Side-chain substitutions in a minibinder against a RING-type E3 ubiquitin transferase

The target is a RING-type E3 ubiquitin transferase from Osteoglossocephalai, possibly a single domain of it, with the sequence: MARLSLDVTSAMKRSDLLQYSTVLTLDTKTAHKRIALSENFTKATVSDAPASYPDGPARFSVCSQVLCTKGFSCGRHYWEVKMSSNNFCGLGLAYNSIDRKGPASRLGRNRQSWCIEWFNVKLSAWHDSRETELENPNPSRVGILLDCEEGTVTFFKISERAYPFHTFICSFTEAVYPAFWIFSCSSSITLCKLTN

The starting design is an 82-residue minibinder with the sequence: MSEEEEEERRRRLRELIERVADRIDPDEYPELEFDLEIILEMADDESVSFDVLIAILLRVLDFFRGPIPPSFRRRAAALRRE

Here is the predicted structure of the unmutated complex.
């Protein structure tokens, strides 16, 4: 009961978030060769062997990362991610202009991206190489609400309700794309189907 | 295992990673170099157990079999906790 430091008074009904539901797919042109995409481009799994992706300008070649196909410049958008493991992974947003070919592409370690990152048991929020350590709620399902006009993105632990655990306050200057880092072999993330 | 023994095994792991990095051309294998830097970052995090570190290192070495002599993989396996 007291193991999680979630603010119960800030919990929301998931249905209040679902009105902003957005259908997302992972972009095969961006996926690092270590990341296999499946389930109609909604699931990313780290593989022991490289995928046979062609080289291309959009592909992350160093950091084990992938973007979604949609970028957002306006409105409110909500999506949910299910994680098979949360010990070396990250969820966030990136501009299309983010580096692809070097270590500068690491999510949260540049001005072009924002992410929450699980590194073993530690959860941190990263932007512009600045770390803010968070209390880790150990979620298996995370909801993400992007508000382009307010310049905010809020992360929720999803269970019987949606419990917010971090908000970035951003000044977006480009369209932002949902973005993922996954490092642990055989781990996966899934873009959840949200029906209405 | 004592704290001193754990620290010594981590030091030897870091030394091994550095020796692997010395054998690769970062311009030819930037992904491998980056992965090794991530593992070093893990090694600096006291909450990451040695067993986790070794498992991850072995998987990275398996992914990059071509540029890395097999002896490095054997040495990493030898550092595994008894």
């Amino acid at each position: 009961m007291a193991r999680l430091s979630l603010d119960v008074t800030s919990a929301m009904k998931r249905s209040d978030l679902l009105q902003y539901s957005t259908v997302l797919t992972l972009d095969t042109k961006t996926a690092h060769k270590r990341i296999a995409l499946s389930e109609n481009f909604t699931k990313a799994t780290v593989s022991d062997a490289p995928a046979s992706y062609p080289d291309g300008p959009a592909r992350f070649s160093v950091c084990s990362q992938v973007l979604c196909t949609k970028g957002f410049s306006c409105g409110r958008h909500y999506w949910e991610v299910k994680m098979s493991s949360n010990n070396f992974c990250g969820l966030g947003l990136a501009y299309n202009s983010i580096d692809r070919k070097g270590p500068a592409s690491r999510l949260g370690r540049n001005r072009q991206s924002w992410c929450i990152e699980w590194f073993n048991v530690k959860l941190s929020a990263w932007h512009d190489s600045r770390e803010t350590e968070l209390e880790n709620p150990n979620p298996s399902r995370v909801g993400i609400l992007l508000d382009c006009e307010e310049g905010t993105v809020t992360f929720f632990k999803i269970s019987e309700r949606a419990y917010p655990f971090h908000t970035f306050i951003c000044s977006f200057t480009e369209a932002v794309y949902p973005a993922f880092w996954i490092f642990s072999c055989s781990s996966s993330i899934t873009l959840c189907k949200l029906t209405n | 295992m004592s704290e001193e023994e754990e620290e010594e095994r981590r030091r030897r792991l870091r030394e091994l990673i550095e020796r692997v990095a010395d054998r690769i051309d970062p311009d030819e294998y930037p992904e491998l170099e980056f992965d090794l830097e991530i593992i070093l970052e893990m090694a600096d995090d006291e909450s990451v157990s040695f067993d986790v570190l070794i498992a991850i290192l072995l998987r990275v070495l398996d992914f990059f079999r071509g540029p890395i002599p097999p002896s490095f993989r054997r040495r990493a396996a030898a550092l595994r906790r008894e």

All structures and binding outcomes described here are computational predictions rather than measurements.

The first mutant of the binder, Glu31His + Glu41Ser, ranks far worse than the starting design, which remains the baseline. Both glutamates lie in the binder's second helix. Glu31 forms salt bridges with target Lys33 and Arg34, hydrogen-bonds to His32 and touches Val62, while Glu41 pairs with target Arg106 and rests against Phe119. The mutant cannot be placed reliably on the target. Removing acidic partners from two basic patches is a plausible cause, although the substitutions cannot be judged separately.

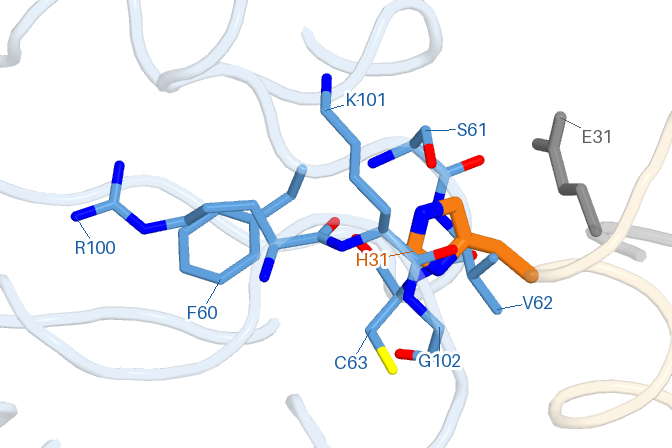
Glu31His is overlaid on the baseline pose near target Ser61, Val62 and Cys63, with the old side chain in gray, the new one in orange and target residues in blue. Here and below, any dashes link polar atoms that lie close in one sampled model; the text goes by what most predictions agree on, which may be fewer bonds.

Ile68Val is predicted to bind better and is carried forward as the new baseline. The substitution removes a methyl group from a binder loop residue that makes no stable contact with the target in either form, so the contacts do not explain the gain.

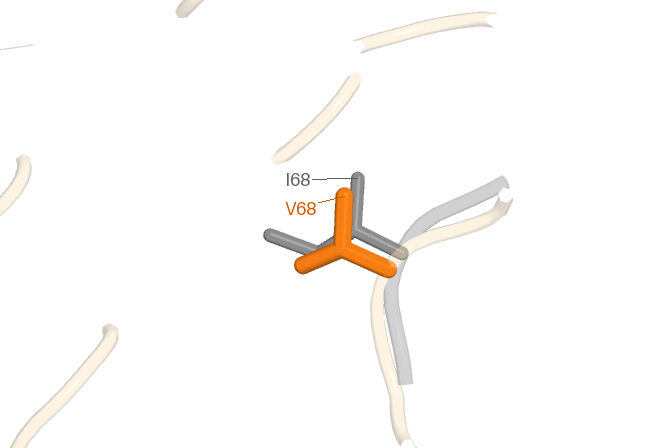
Ile68Val is shown with no target residue near enough to be drawn.

Phe34His makes the design far less likely to bind, by the model. In the baseline, this second-helix phenylalanine sits against target Val62, Cys63, Pro103 and Arg106, whereas the histidine mutant has no dependable bound arrangement. Histidine keeps a flat ring but is smaller and more polar, which suggests that this patch needs a broad nonpolar surface.

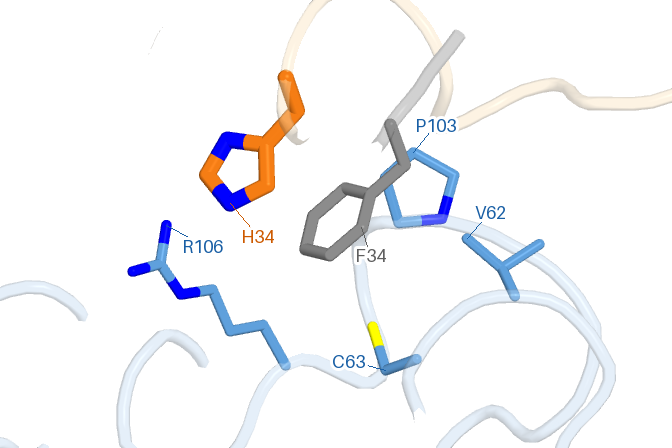
Phe34His is overlaid on the baseline pose among target Val62, Cys63, Pro103 and Arg106.

The double mutant Ile38Tyr + Ser47Thr is predicted to bind far worse. Binder Ile38, in the second helix, lies against target Phe119 and Phe183, and binder Ser47, in the following loop, hydrogen-bonds to target Asn120 through both backbone and side chain. The mutant's position on the target is uncertain. Threonine retains a hydroxyl, so the bulky tyrosine is the likelier problem, but this pair alone cannot establish that.

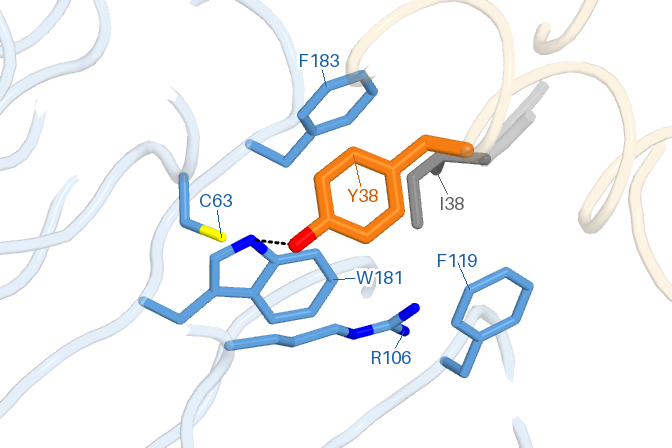
Ile38Tyr is shown with target Arg106, Phe119, Trp181 and Phe183.

Asp45Trp + Ile56Trp is predicted to be strongly deleterious. Binder Asp45, a loop residue, only grazes target Phe119 and Asn120, while tryptophan lies against both and reaches Val121 and Lys122. In the binder's third helix, Ile56 contacts target Phe88 and Phe183, and its replacement trades Phe88 for Cys185. Elsewhere, binder Phe34 loses target Pro103, binder Asp35 loses target Phe183, and the backbone hydrogen bond from binder Ser47 disappears. The large rings may gain their contacts at the expense of the surrounding fit.

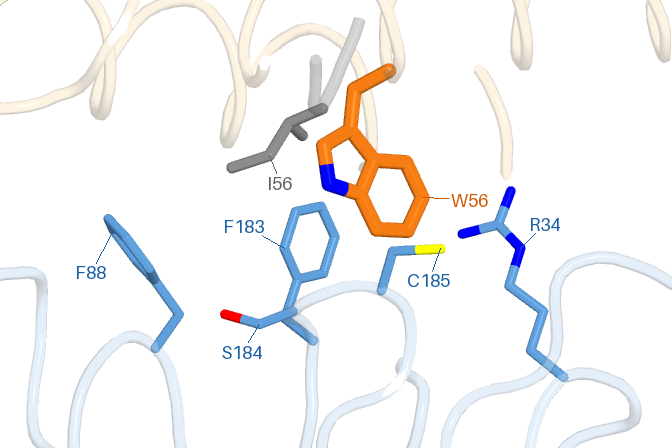
Ile56Trp is shown with target Phe88, Phe183, Ser184 and Cys185.

Glu41Gly ranks far below the baseline. Glycine keeps neither the salt bridge to target Arg106 nor the contact with Phe119. Binder Pro30 also parts from target Val62, and binder Ser47 loses a hydrogen bond to target Asn120. This single substitution shows that Glu41 matters to the prediction, probably through its charge pairing and packing, though glycine may also weaken the helix.

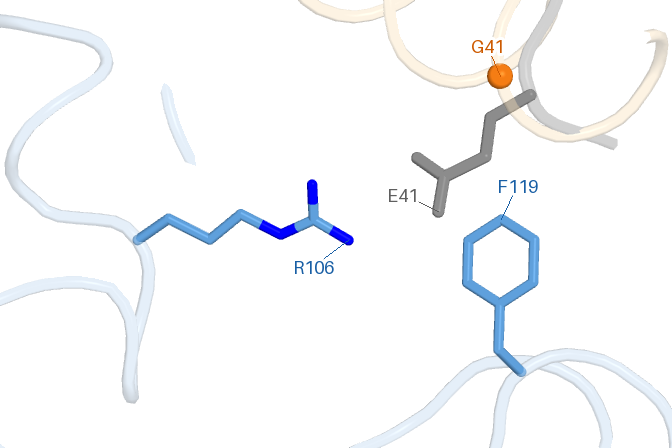
Glu41Gly is shown with target Arg106 and Phe119.

With Asp35Asn + Asp45Lys, the design is predicted to bind much worse. Binder Asp35, in the second helix, forms a salt bridge with target Arg34 and touches Phe183, but the neutral asparagine hardly engages either. The new lysine brings a positive charge close to target Lys122. Binder Phe34 loses target Pro103, and binder Val48 and Ile56 both lose target Phe88. A lost attraction and an added repulsion could each contribute.

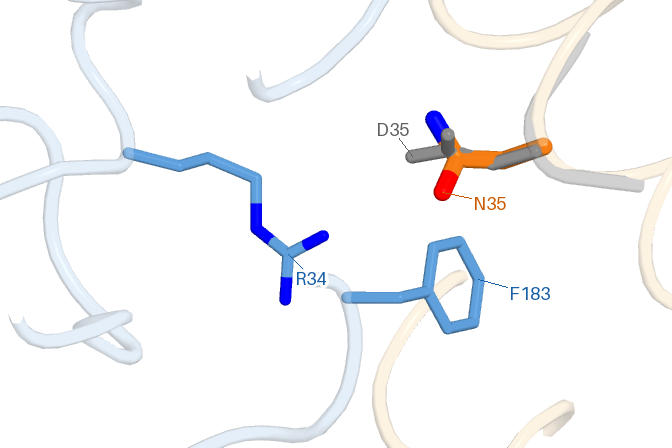
Asp35Asn is shown with target Arg34 and Phe183.

Asp62Lys is predicted to be neutral and is not retained. Neither side chain at this position in the binder's third helix holds a lasting contact with the target, which probably explains why a charge reversal is tolerated.

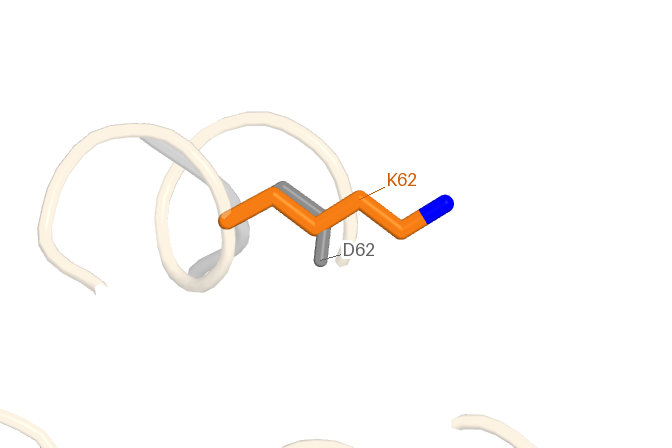
Asp62Lys is shown with no target residue within drawing distance.

Pro30Asn ranks far worse. Proline, early in the binder's second helix, rests on target Val62, and asparagine finds no consistent partner. Binder Glu31 and Phe63 pick up contacts with target Ser61 and Asp48, respectively, while binder Val48 loses target Phe88. The proline ring may supply both a small nonpolar contact and a backbone restraint that positions the helix.

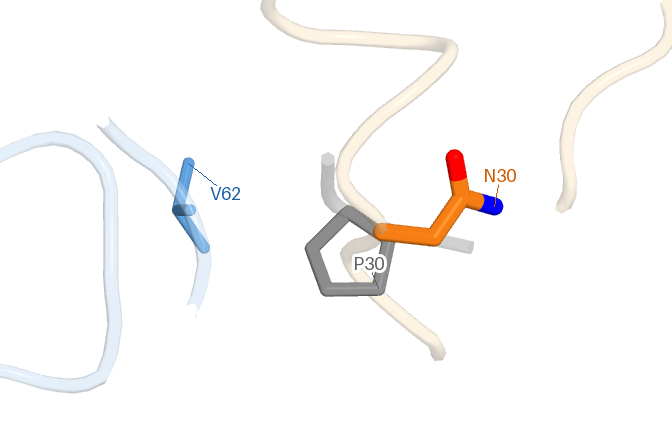
Pro30Asn is shown with target Val62.

Ser47Thr on its own ranks about level with the baseline, which keeps its serine. Threonine preserves the backbone and side-chain hydrogen bonds to target Asn120, so the extra methyl group appears harmless. This points to tyrosine as the main cause of the earlier result with Ile38Tyr + Ser47Thr.

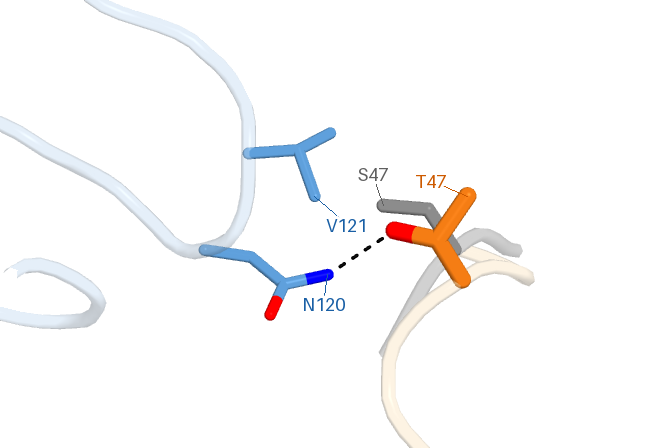
Ser47Thr is shown with target Asn120 and Val121.

Phe63Val is far less likely to bind, by the model. The binder's third-helix phenylalanine lies across target Arg34, Ala49 and Pro50, and with valine no convincing complex emerges. A short, branched side chain probably cannot cover the same surface, and it is also less suited to a helix.

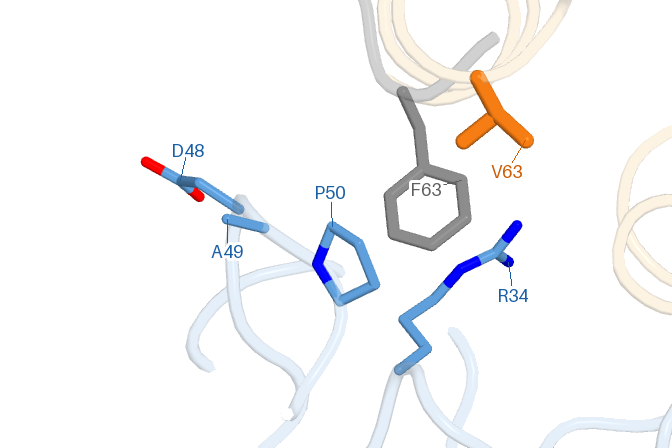
Phe63Val is overlaid on the baseline pose beside target Arg34, Asp48, Ala49 and Pro50.

Ile56Asn + Arg59His is predicted to be beneficial, and both third-helix substitutions join Ile68Val in the baseline. Where isoleucine touched target Phe88 and Phe183, asparagine contacts target Ser184 and hydrogen-bonds to it. Histidine gives up the arginine's salt bridge to target Asp48, but stays against Asp48 and Cys185, reaches Val46 and hydrogen-bonds to Arg34. Binder Val52 now meets target Phe88. Well-placed hydrogen bonds may outweigh the contacts surrendered, although neither substitution can be credited individually.

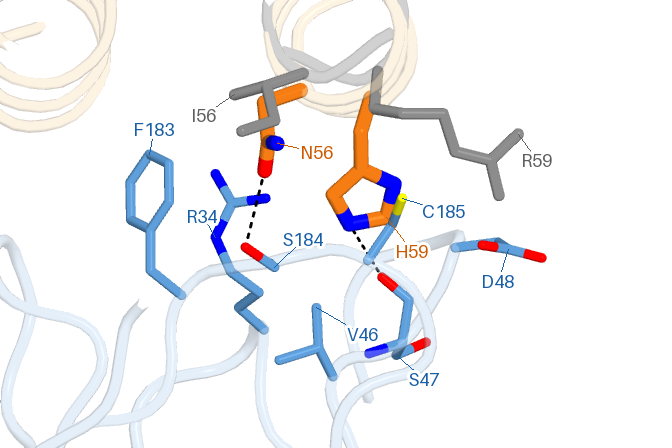
Ile56Asn + Arg59His is shown with target Arg34, Val46, Asp48, Ser184 and Cys185.

Met42Ile is predicted to bind worse than this new baseline. Methionine extends from the binder's second helix to target Phe88, Phe119 and Phe183, while isoleucine misses Phe183. Since both side chains are hydrophobic, reach and flexibility seem to matter within this aromatic cluster.

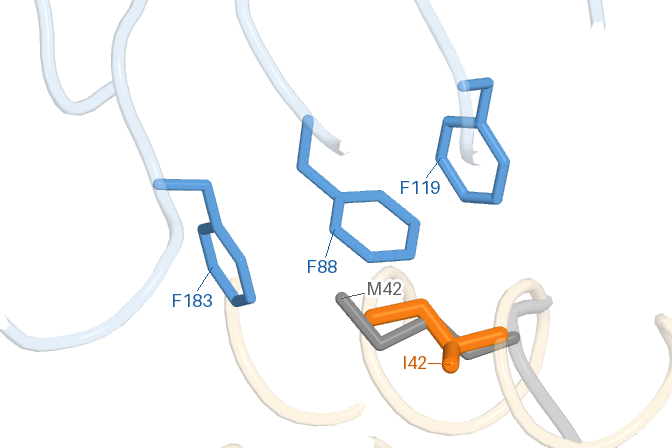
Met42Ile is shown with target Phe88, Phe119 and Phe183.

For Asp35Tyr + Glu41Leu, the predicted effect is strongly deleterious. Tyrosine lies against target Arg34 and Phe183 and hydrogen-bonds to His32 and the backbone of Val62. Leucine keeps the contact with target Phe119 and adds a backbone hydrogen bond to Asn120. The salt bridges to target Arg34 and Arg106 are both gone, however. Binder Ile38 and Asn56 gain contacts, but binder Pro30, Phe34 and Met42 lose target Val62, Pro103 and Phe119, respectively. The new interactions apparently cannot make up for the lost charge pairs and disturbed packing.

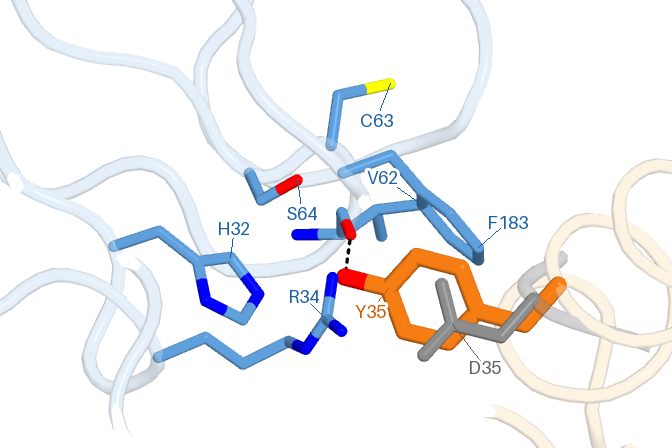
Asp35Tyr is shown with target His32, Arg34, Val62 and Phe183.

Val60Met + Phe63Asp ranks much worse. In the binder's third helix, Val60 only brushes target Phe183, and methionine makes no persistent contact. Aspartate gains a salt bridge to target Arg34 but gives up the ring's packing against target Lys33, Arg34, Ala49 and Pro50, and binder His59 loses its hydrogen bond to that arginine. Together with Phe63Val, this suggests that broad coverage counts for more than charge here, though the methionine may share responsibility.

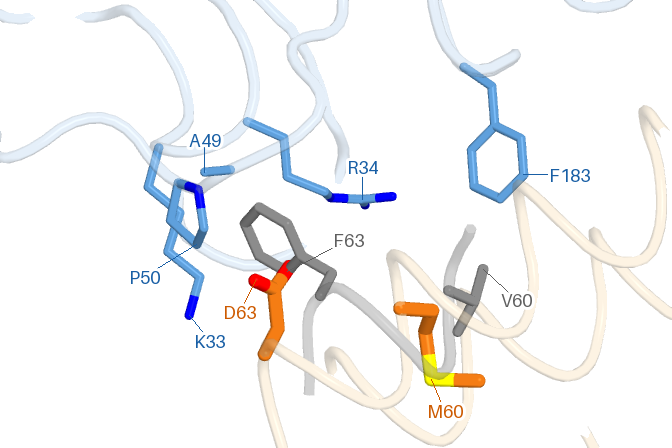
Val60Met + Phe63Asp is shown with target Lys33, Arg34, Ala49, Pro50 and Phe183.

Asp35Glu is less likely to bind, by the model. Glutamate keeps the salt bridge to target Arg34 and the contact with Phe183 and also lies against the arginine, while binder Phe63 gains a contact with target Asp48. These contacts do not account for the decline, although the longer side chain may be more costly to hold in place.

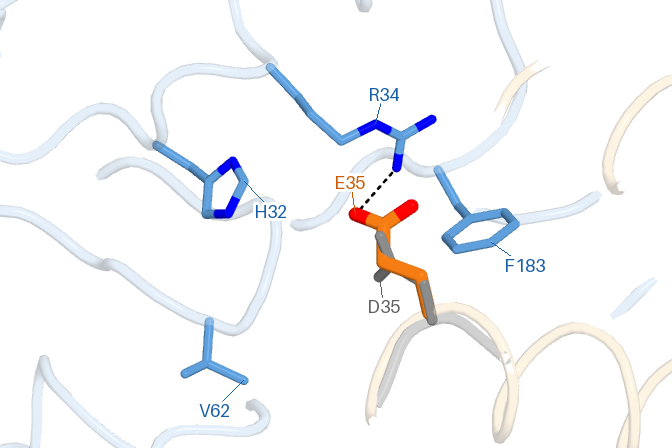
Asp35Glu is shown with target His32, Arg34, Val62 and Phe183.

Glu31Ile + Glu41Val is predicted to bind far worse. In this baseline, binder Glu31 touches only target Val62, and isoleucine extends that contact to Cys63 and Pro103. Valine at binder position 41 meets target Phe88 and Asn120 in place of Arg106 and Phe119. The binder shifts on the target, with its Pro30 losing target Val62 and its Phe34 losing target Val62 and Cys63. The isoleucine may compete for the patch that Phe34 occupies, while the missing salt bridge may leave the helix freer to move.

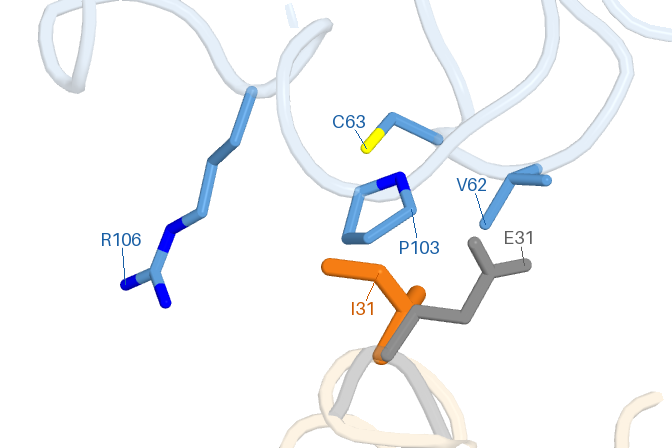
Glu31Ile is shown with the baseline binder overlaid on the mutant pose, near target Val62, Cys63, Pro103 and Arg106.

The best design overall is Ile56Asn + Arg59His + Ile68Val. It ranks far better than the starting design, and its interface is predicted with confidence. Its sequence is: MSEEEEEERRRRLRELIERVADRIDPDEYPELEFDLEIILEMADDESVSFDVLIANLLHVLDFFRGPVPPSFRRRAAALRRE

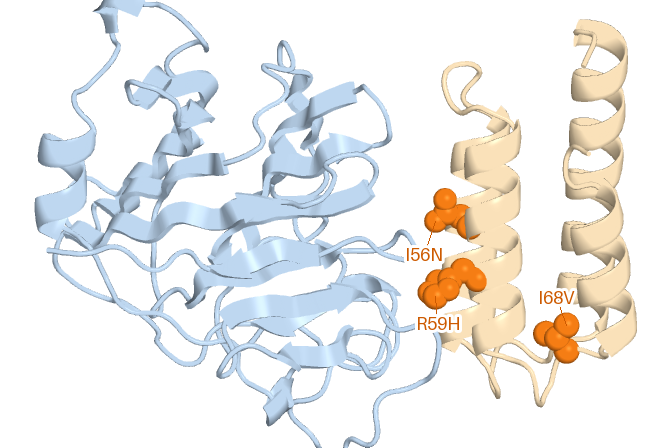
The final complex is shown with the target in pale blue, the binder in pale orange and the side chains introduced by Ile56Asn + Arg59His + Ile68Val as orange spheres.

The predictions favor a binder whose second helix combines closely fitted nonpolar side chains with acidic ones. Binder Pro30 and Phe34 cover the patch around target Val62, while a medium-sized Ile38, its neighbor Ile39 and a long, flexible Met42 meet the target cluster of Phe88, Phe119 and Phe183. Binder Asp35 and Glu41 pair with target Arg34 and Arg106, with the shorter acid preferred at position 35. At binder loop position 47, either serine or threonine can hydrogen-bond to target Asn120.

On the binder's third helix, the predictions favor the polar combination of Asn56 and His59, directed at target Ser184 and Arg34, and an aromatic ring at position 63 against target Ala49 and Pro50. Valine is preferred to isoleucine at binder position 68, for reasons the contacts leave open. The changes to avoid are removing the acids at binder positions 35 and 41, replacing Pro30, Phe34 or Phe63 with smaller or more polar residues, shortening the reach of Met42, and adding bulky aromatics where smaller side chains already fit. In these predictions, extra local contacts do not pay when they disturb the packing of the second helix.